Side-chain changes in a minibinder against an HTH AsnC-type protein

The binder covers a mixed surface on its target, an HTH AsnC-type domain-containing protein: a helix bearing leucines and aspartates, a strand rich in threonine and serine, and nearby hydrophobic side chains from strands and loops. The binder is a helical protein of 93 residues.

Target sequence: MKPDLDEIDDKILALLMDNARLPVTSIAKSVGIARTTVIARIAALEKRGVIAGYGLKLNQKMVQPAVRAYVGLSVEARYAAGLIKYLQQLPETETLCAVSGAIDYMLTLRCSNTETLDKLLDQIGALDGVRQTSTSIILSKRIDRGAL

Starting binder sequence: SPNAEGYHLLELIALAIRRVSKRMARQPVERIDEWWGRAIRNNIEEAMRIARRLMQHPDPDIRREARELMRQAQRAMRELERLMREAERVRRQ

Modelled complex:
Amino acid sequence: MKPDLDEIDDKILALLMDNARLPVTSIAKSVGIARTTVIARIAALEKRGVIAGYGLKLNQKMVQPAVRAYVGLSVEARYAAGLIKYLQQLPETETLCAVSGAIDYMLTLRCSNTETLDKLLDQIGALDGVRQTSTSIILSKRIDRGAL
Amino acid sequence: SPNAEGYHLLELIALAIRRVSKRMARQPVERIDEWWGRAIRNNIEEAMRIARRLMQHPDPDIRREARELMRQAQRAMRELERLMREAERVRRQ
Repeated sequence: MKPDLDEIDDKILALLMDNARLPVTSIAKSVGIARTTVIARIAALEKRGVIAGYGLKLNQKMVQPAVRAYVGLSVEARYAAGLIKYLQQLPETETLCAVSGAIDYMLTLRCSNTETLDKLLDQIGALDGVRQTSTSIILSKRIDRGAL
Repeated sequence: SPNAEGYHLLELIALAIRRVSKRMARQPVERIDEWWGRAIRNNIEEAMRIARRLMQHPDPDIRREARELMRQAQRAMRELERLMREAERVRRQ
């Protein structure tokens, strides 16, 4: 069954996107429907997979900061599959995107410390088929929406 | 804390400067082009921007470290300019 959301479902989802811990009574009041209807709607949205799950947003000031970098990769085509396989196996690989423009891939790395990142950048730059790398170490996030 | 954030930023820009220095030391002159030079310059300039901000930090130890990293970044910029001139001379031959 394809997701066929009505206006009530949309309002419930918008409220939960803002605060997933919003009490059912508050949702019911905001949407103008019975509490039992809210419960049923949320359960249906979860069962149908419209709500895929719930997660935490962490305050980066209260947790140990990760060291992140963007790495632009220029790669000979015949080596690309091997490179992707190598990067898939690294827990430090956060994302790997094929991109348009002067580089072939944009890699995001997340490491626990600068020493690990330094070694990993050396290893990636030495891989067969990697012609050039362009590394940007993320010094801070000026805007961080968290959902992306 | 402001001091912990400052030391974290110092460590990150020190790594950034070290990485560009390694790139410049390892690059064959035949592979030095405008794209490569611009990428290196952008990295050094970002490190300098952050170091300049940290030179105004309340903690004097962080200010001192930031001044040292600014000097390192300035040396890296001069080396980049030297390499770009050398690459241009080679292309003209």

Structures and outcomes alike are computed rather than measured, so every change in binding reflects how a predictive model rates that variant's interface. Each round makes one mutation in the template, meaning the best binder so far.

Round 1. Q: Arg49, in the binder's second helix, lies near the target's Arg142, another positive charge. Is predicted binding tighter or looser after R49E? A: Neither, really, and the template stays. Glu49 only grazes Arg142, and binder Arg23 loses its hydrogen bond to the backbone of target Thr133. Reversing the charge yields no steady salt bridge, which may be why it brings no gain.

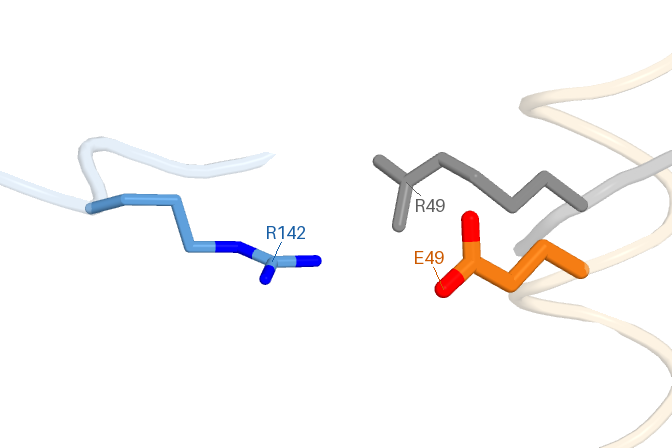
R49E beside target Arg142, with the old side chain in gray, the new one in orange and the target residue in blue. Here and below, any dashes link polar atoms that lie close in one sampled model; only those that persist from model to model count as bonds in the text.

Round 2. Q: Glu11, in the binder's first helix, makes only light contact with target Thr114. Does the model suggest that E11K favours binding or disfavours it? A: Neither, it seems, so Glu11 remains. Lys11 brushes Thr114 just as lightly, while binder Arg31 loses its hydrogen bond to the backbone of target Arg131. A side chain so loosely engaged can probably carry either charge.

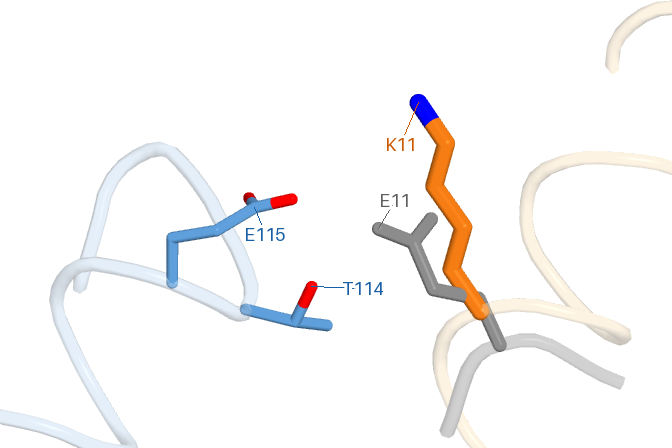
E11K with target Thr114 and Glu115.

Round 3. Q: Arg26, in the binder's first helix, forms a salt bridge with target Asp122. Is computed binding after R26V increased, decreased or unchanged? A: Essentially unchanged, and the mutation is set aside. Val26 has no lasting contact with the target. The bridge may be dispensable because binder Arg19 and Lys22 also pair with Asp122.

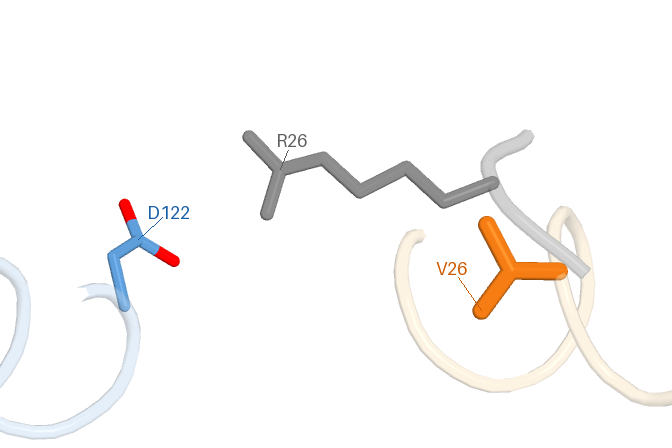
R26V with target Asp122.

Round 4. Q: Leu9, early in the binder's first helix, just reaches target Leu139. Could L9Y cost the binder some of its grip? A: No, the predicted grip stays much as before, and Leu9 is retained. Tyr9 skims target Leu139 and Ser140, so the larger ring seems to add little packing. Binder Arg23 and Arg31 lose their hydrogen bonds to the target backbone, and Arg26 its salt bridge, at no evident net cost.

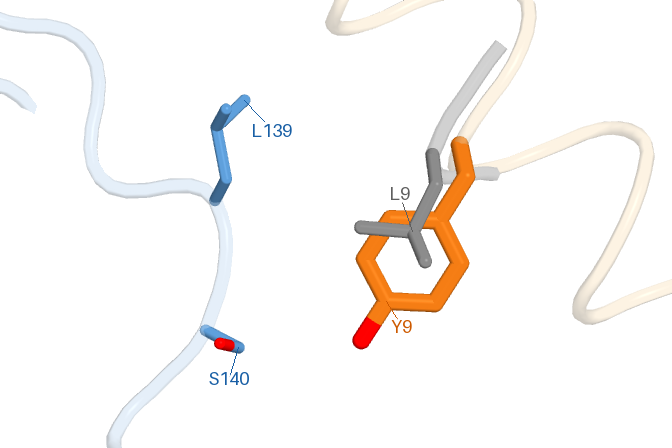
L9Y with target Leu139 and Ser140.

Round 5. Q: Leu12, in the binder's first helix, nestles against target Val67, Ile137 and Leu139. Tighter or looser binding in the model after L12D? A: Looser, so the template keeps Leu12. The variant cannot be placed reliably on the target, leaving its contacts unknown. A likely reason for the loss is that aspartate is short, charged and costly to take out of water, a poor match for a hydrophobic patch.

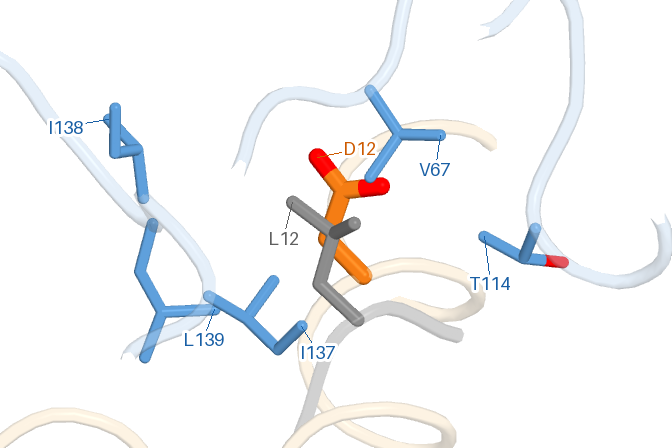
L12D with target Val67, Thr114, Ile137, Ile138 and Leu139.

Round 6. Q: Arg31, in a binder loop, hydrogen-bonds to the backbone of target Arg131. Is R31L predicted to favour binding or disfavour it? A: Neither, it seems, and the template stands. Leu31 cannot make that bond and only brushes target Gln132. The bond appears to count for little, consistent with its loss in rounds 2 and 4.

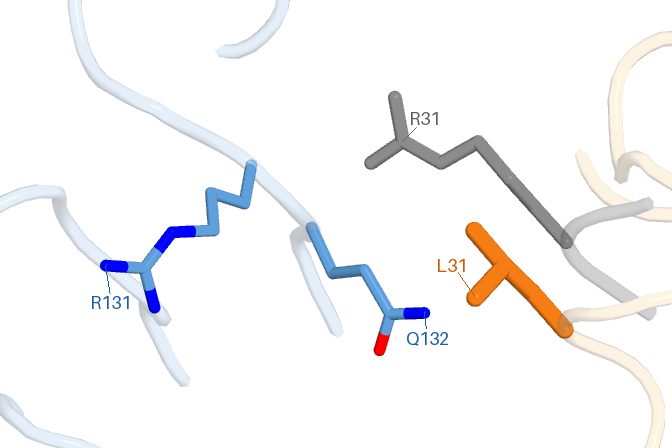
R31L with target Arg131 and Gln132.

Round 7. Q: Arg19, in the binder's first helix, forms salt bridges with target Asp118 and Asp122, hydrogen-bonds to the Asp118 backbone and lies against Leu121. Does R19H leave modelled binding increased, decreased or unchanged? A: Decreased, so Arg19 stays. The bound arrangement is too uncertain for new contacts to be read. Histidine is shorter and mostly neutral, so it probably cannot span the aspartates or complement their charge.

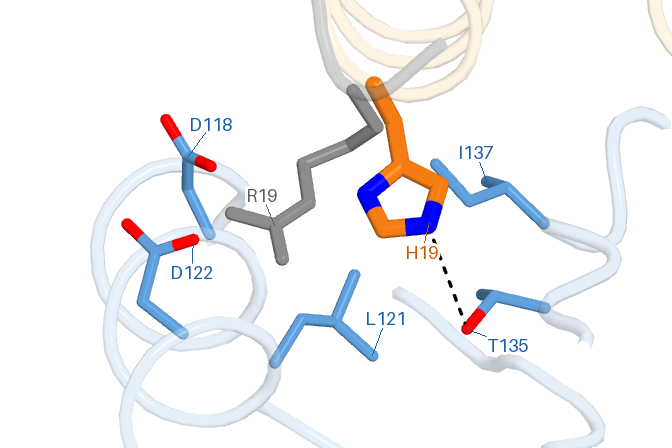
R19H with target Asp118, Leu121, Asp122, Thr135 and Ile137.

Round 8. Q: Arg53, in the binder's second helix, sits close to the similarly charged target Arg142. Could R53K weaken the binder's hold? A: No, the computed hold is about the same, and the mutation is not kept. Lys53 still puts a positive charge near Arg142, so any repulsion presumably persists. Binder Arg31 again loses its hydrogen bond to the target backbone.

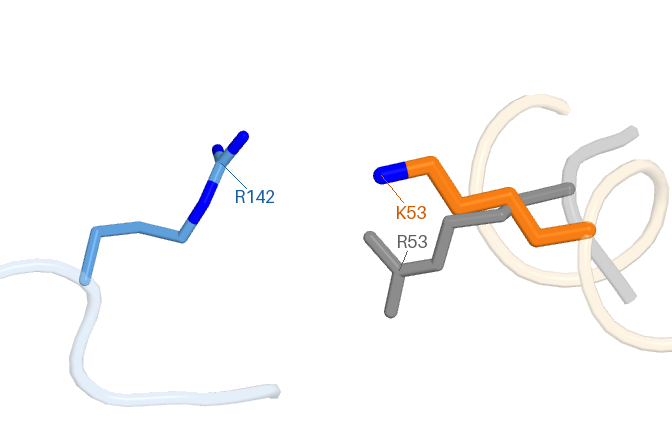
R53K with target Arg142.

Round 9. Q: Trp35, in the binder's second helix, rests on target Ile103. Is binding expected to be tighter or looser after W35E? A: Neither, really, and Trp35 remains. Glu35 makes only glancing contact with target Ala102. Since a large aromatic ring can give way to a charged group, this packing is probably peripheral.

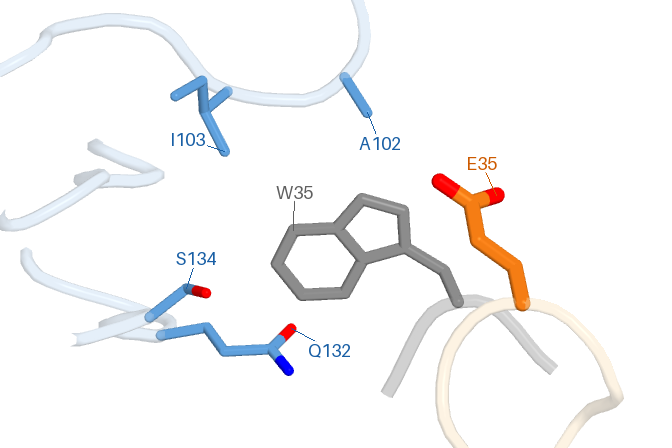
W35E with target Ala102, Ile103, Gln132 and Ser134.

Round 10. Q: Binder Arg19 pairs with Asp118 and Asp122 on the target helix and leans on Leu121. Does R19Q favour or disfavour predicted binding? A: Disfavours it, and the template is unaltered. The model offers no dependable placement for this variant. Glutamine can form hydrogen bonds but lacks arginine's charge and reach, which, together with the histidine result, suggests that one or both of those properties matter here.

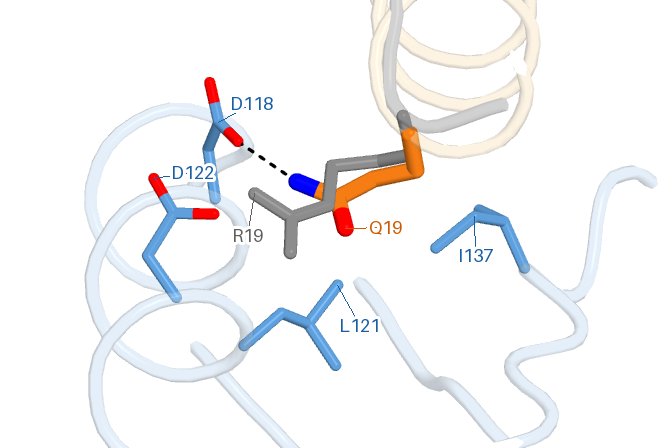
R19Q with target Asp118, Leu121, Asp122 and Ile137.

Round 11. Q: Arg23, in the binder's first helix, hydrogen-bonds to the backbone of Thr133 in the target strand. Would you class predicted binding after R23S as increased, decreased or unchanged? A: Increased, and this variant becomes the template. Ser23 makes no persistent contact with the target, so the contacts do not explain the gain. Perhaps a long, positive side chain costs more beside this strand than its hydrogen bond repays.

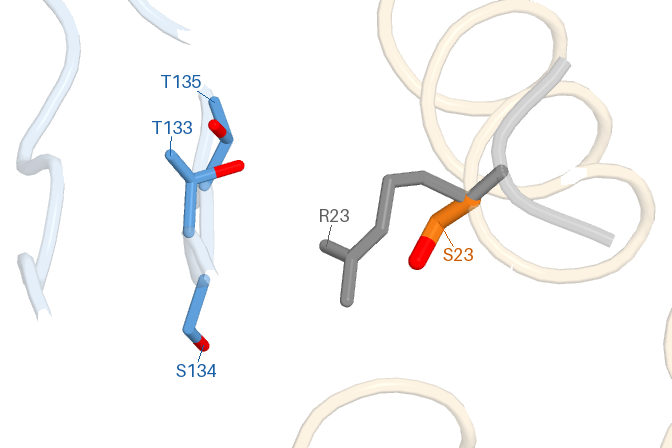
R23S with target Thr133, Ser134 and Thr135.

Round 12. Q: Ser23, in the new template's first helix, has no settled partner on the target. Could S23E cost the binder some of its grip? A: No, the predicted grip tightens greatly, and S23E is carried forward. Glu23 hydrogen-bonds to target Thr133 and Thr135 and to the Thr135 backbone, and fits against both threonines and Ser134. Elsewhere, binder Glu11 gains a hydrogen bond and packing with target Thr114, binder Leu12 regains packing against target Ile137, and binder Arg26 loses its salt bridge. Glutamate probably suits this site because it reaches farther than serine and its carboxylate accepts hydrogen bonds from hydroxyls and backbone amides alike.

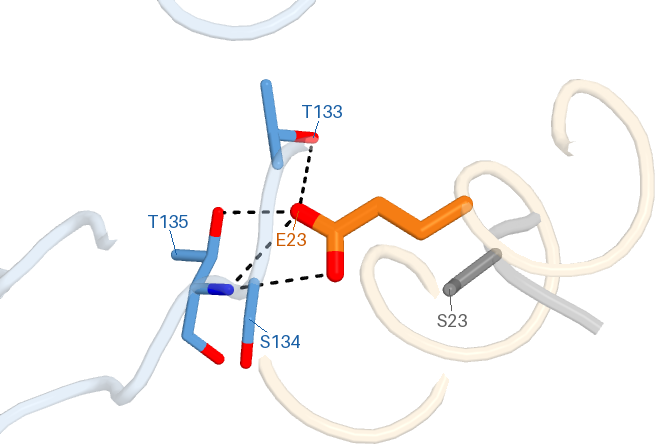
S23E with target Thr133, Ser134 and Thr135.

Round 13. Q: Ile50, in the binder's second helix, presses against target Leu139. Tighter or looser computed binding after I50A? A: Tighter, and the mutation joins the template. Ala50 hardly reaches Leu139, but binder Leu9 now packs against that residue. Trimming the branched side chain may let Leu139 settle closer to the binder's first helix.

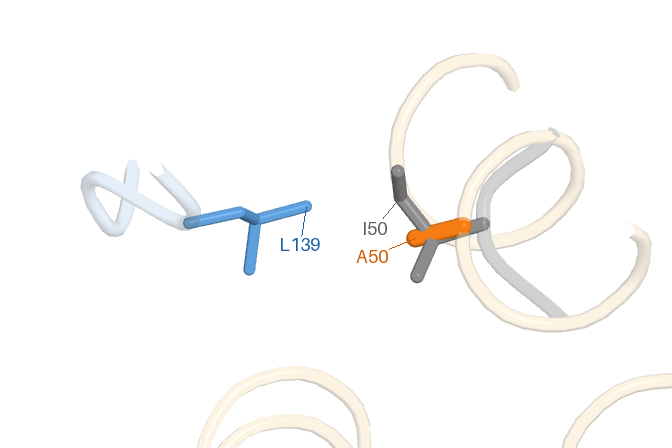
I50A with target Leu139.

Round 14. Q: Binder Glu23 lies along the target strand, hydrogen-bonded to Thr133 and Thr135. Does E23Q favour binding or disfavour it in the model? A: Disfavours it, so Glu23 stays. Gln23 only skims target Thr133, Ser134 and Thr135. Binder Arg19 loses its packing against Thr135, and binder Trp36 loses both its packing against target Gln132 and its hydrogen bond to the Thr133 backbone. Binder Arg26 recovers its salt bridge to target Asp122, evidently without making up the difference. Glutamine is nearly the same size as glutamate, so the charged carboxylate, a stronger hydrogen-bond acceptor, is probably what secures this region.

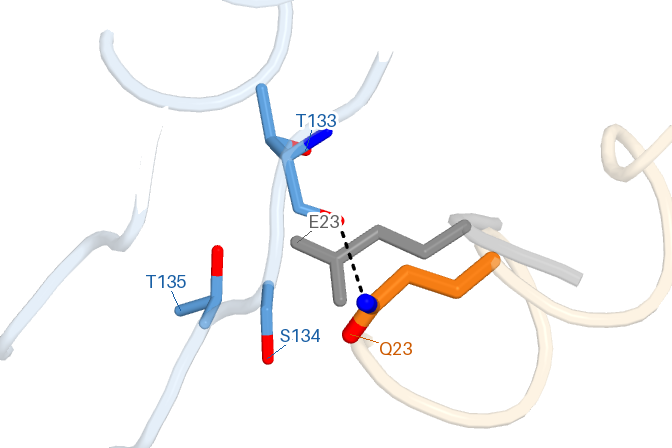
E23Q with target Thr133, Ser134 and Thr135.

Round 15. Q: Glu11, in the binder's first helix, now sits against target Thr114 and hydrogen-bonds to it. Is predicted binding after E11Q increased, decreased or unchanged? A: About unchanged, and the template keeps Glu11. Gln11 retains only faint contact with Thr114. The hydrogen bond therefore seems to contribute little, in keeping with the tolerance of lysine here in round 2.

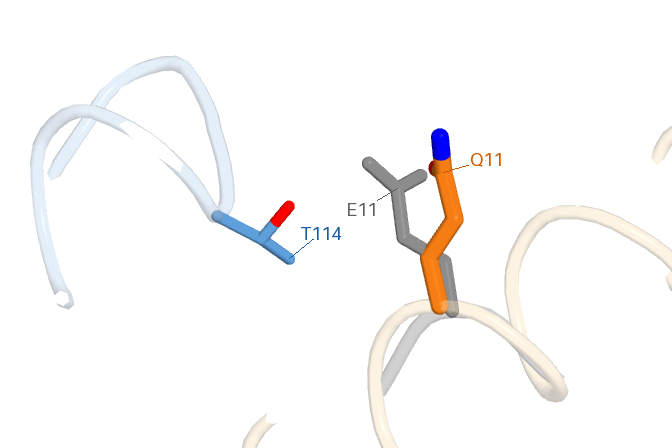
E11Q with target Thr114.

The best design overall is the template from round 13. It differs from the start by R23E/I50A, with Glu23 reached by way of serine. It is predicted to bind far better than the starting design, and its interface is modelled with confidence.

Final binder sequence: SPNAEGYHLLELIALAIRRVSKEMARQPVERIDEWWGRAIRNNIEEAMRAARRLMQHPDPDIRREARELMRQAQRAMRELERLMREAERVRRQ

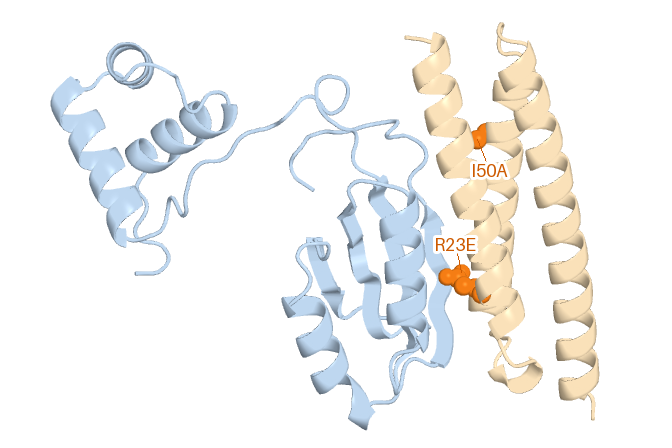
The whole final complex, with the target in pale blue, the binder in pale orange and the R23E/I50A side chains as orange spheres.

The predictions favour a binder anchored at three positions along its first helix. Position 12 calls for a hydrophobic side chain such as leucine against target Val67, Ile137 and Leu139. Position 19 calls for arginine's length and positive charge across target Asp118 and Asp122. Position 23 does best with glutamate, hydrogen-bonded to target Thr133 and Thr135. In the second helix, alanine is preferred to isoleucine at position 50, beside target Leu139. Binder Leu15, Arg18, Lys22, Trp36 and Asn43 also line the modelled interface, though no round tests them.

The predictions argue against aspartate at binder position 12, histidine or glutamine at 19, and arginine, serine or glutamine in place of glutamate at 23. Binder positions 9, 11, 26, 31, 35, 49 and 53 tolerate the individual mutations tried, even where a salt bridge or hydrogen bond is lost, so they appear to leave the designer more freedom.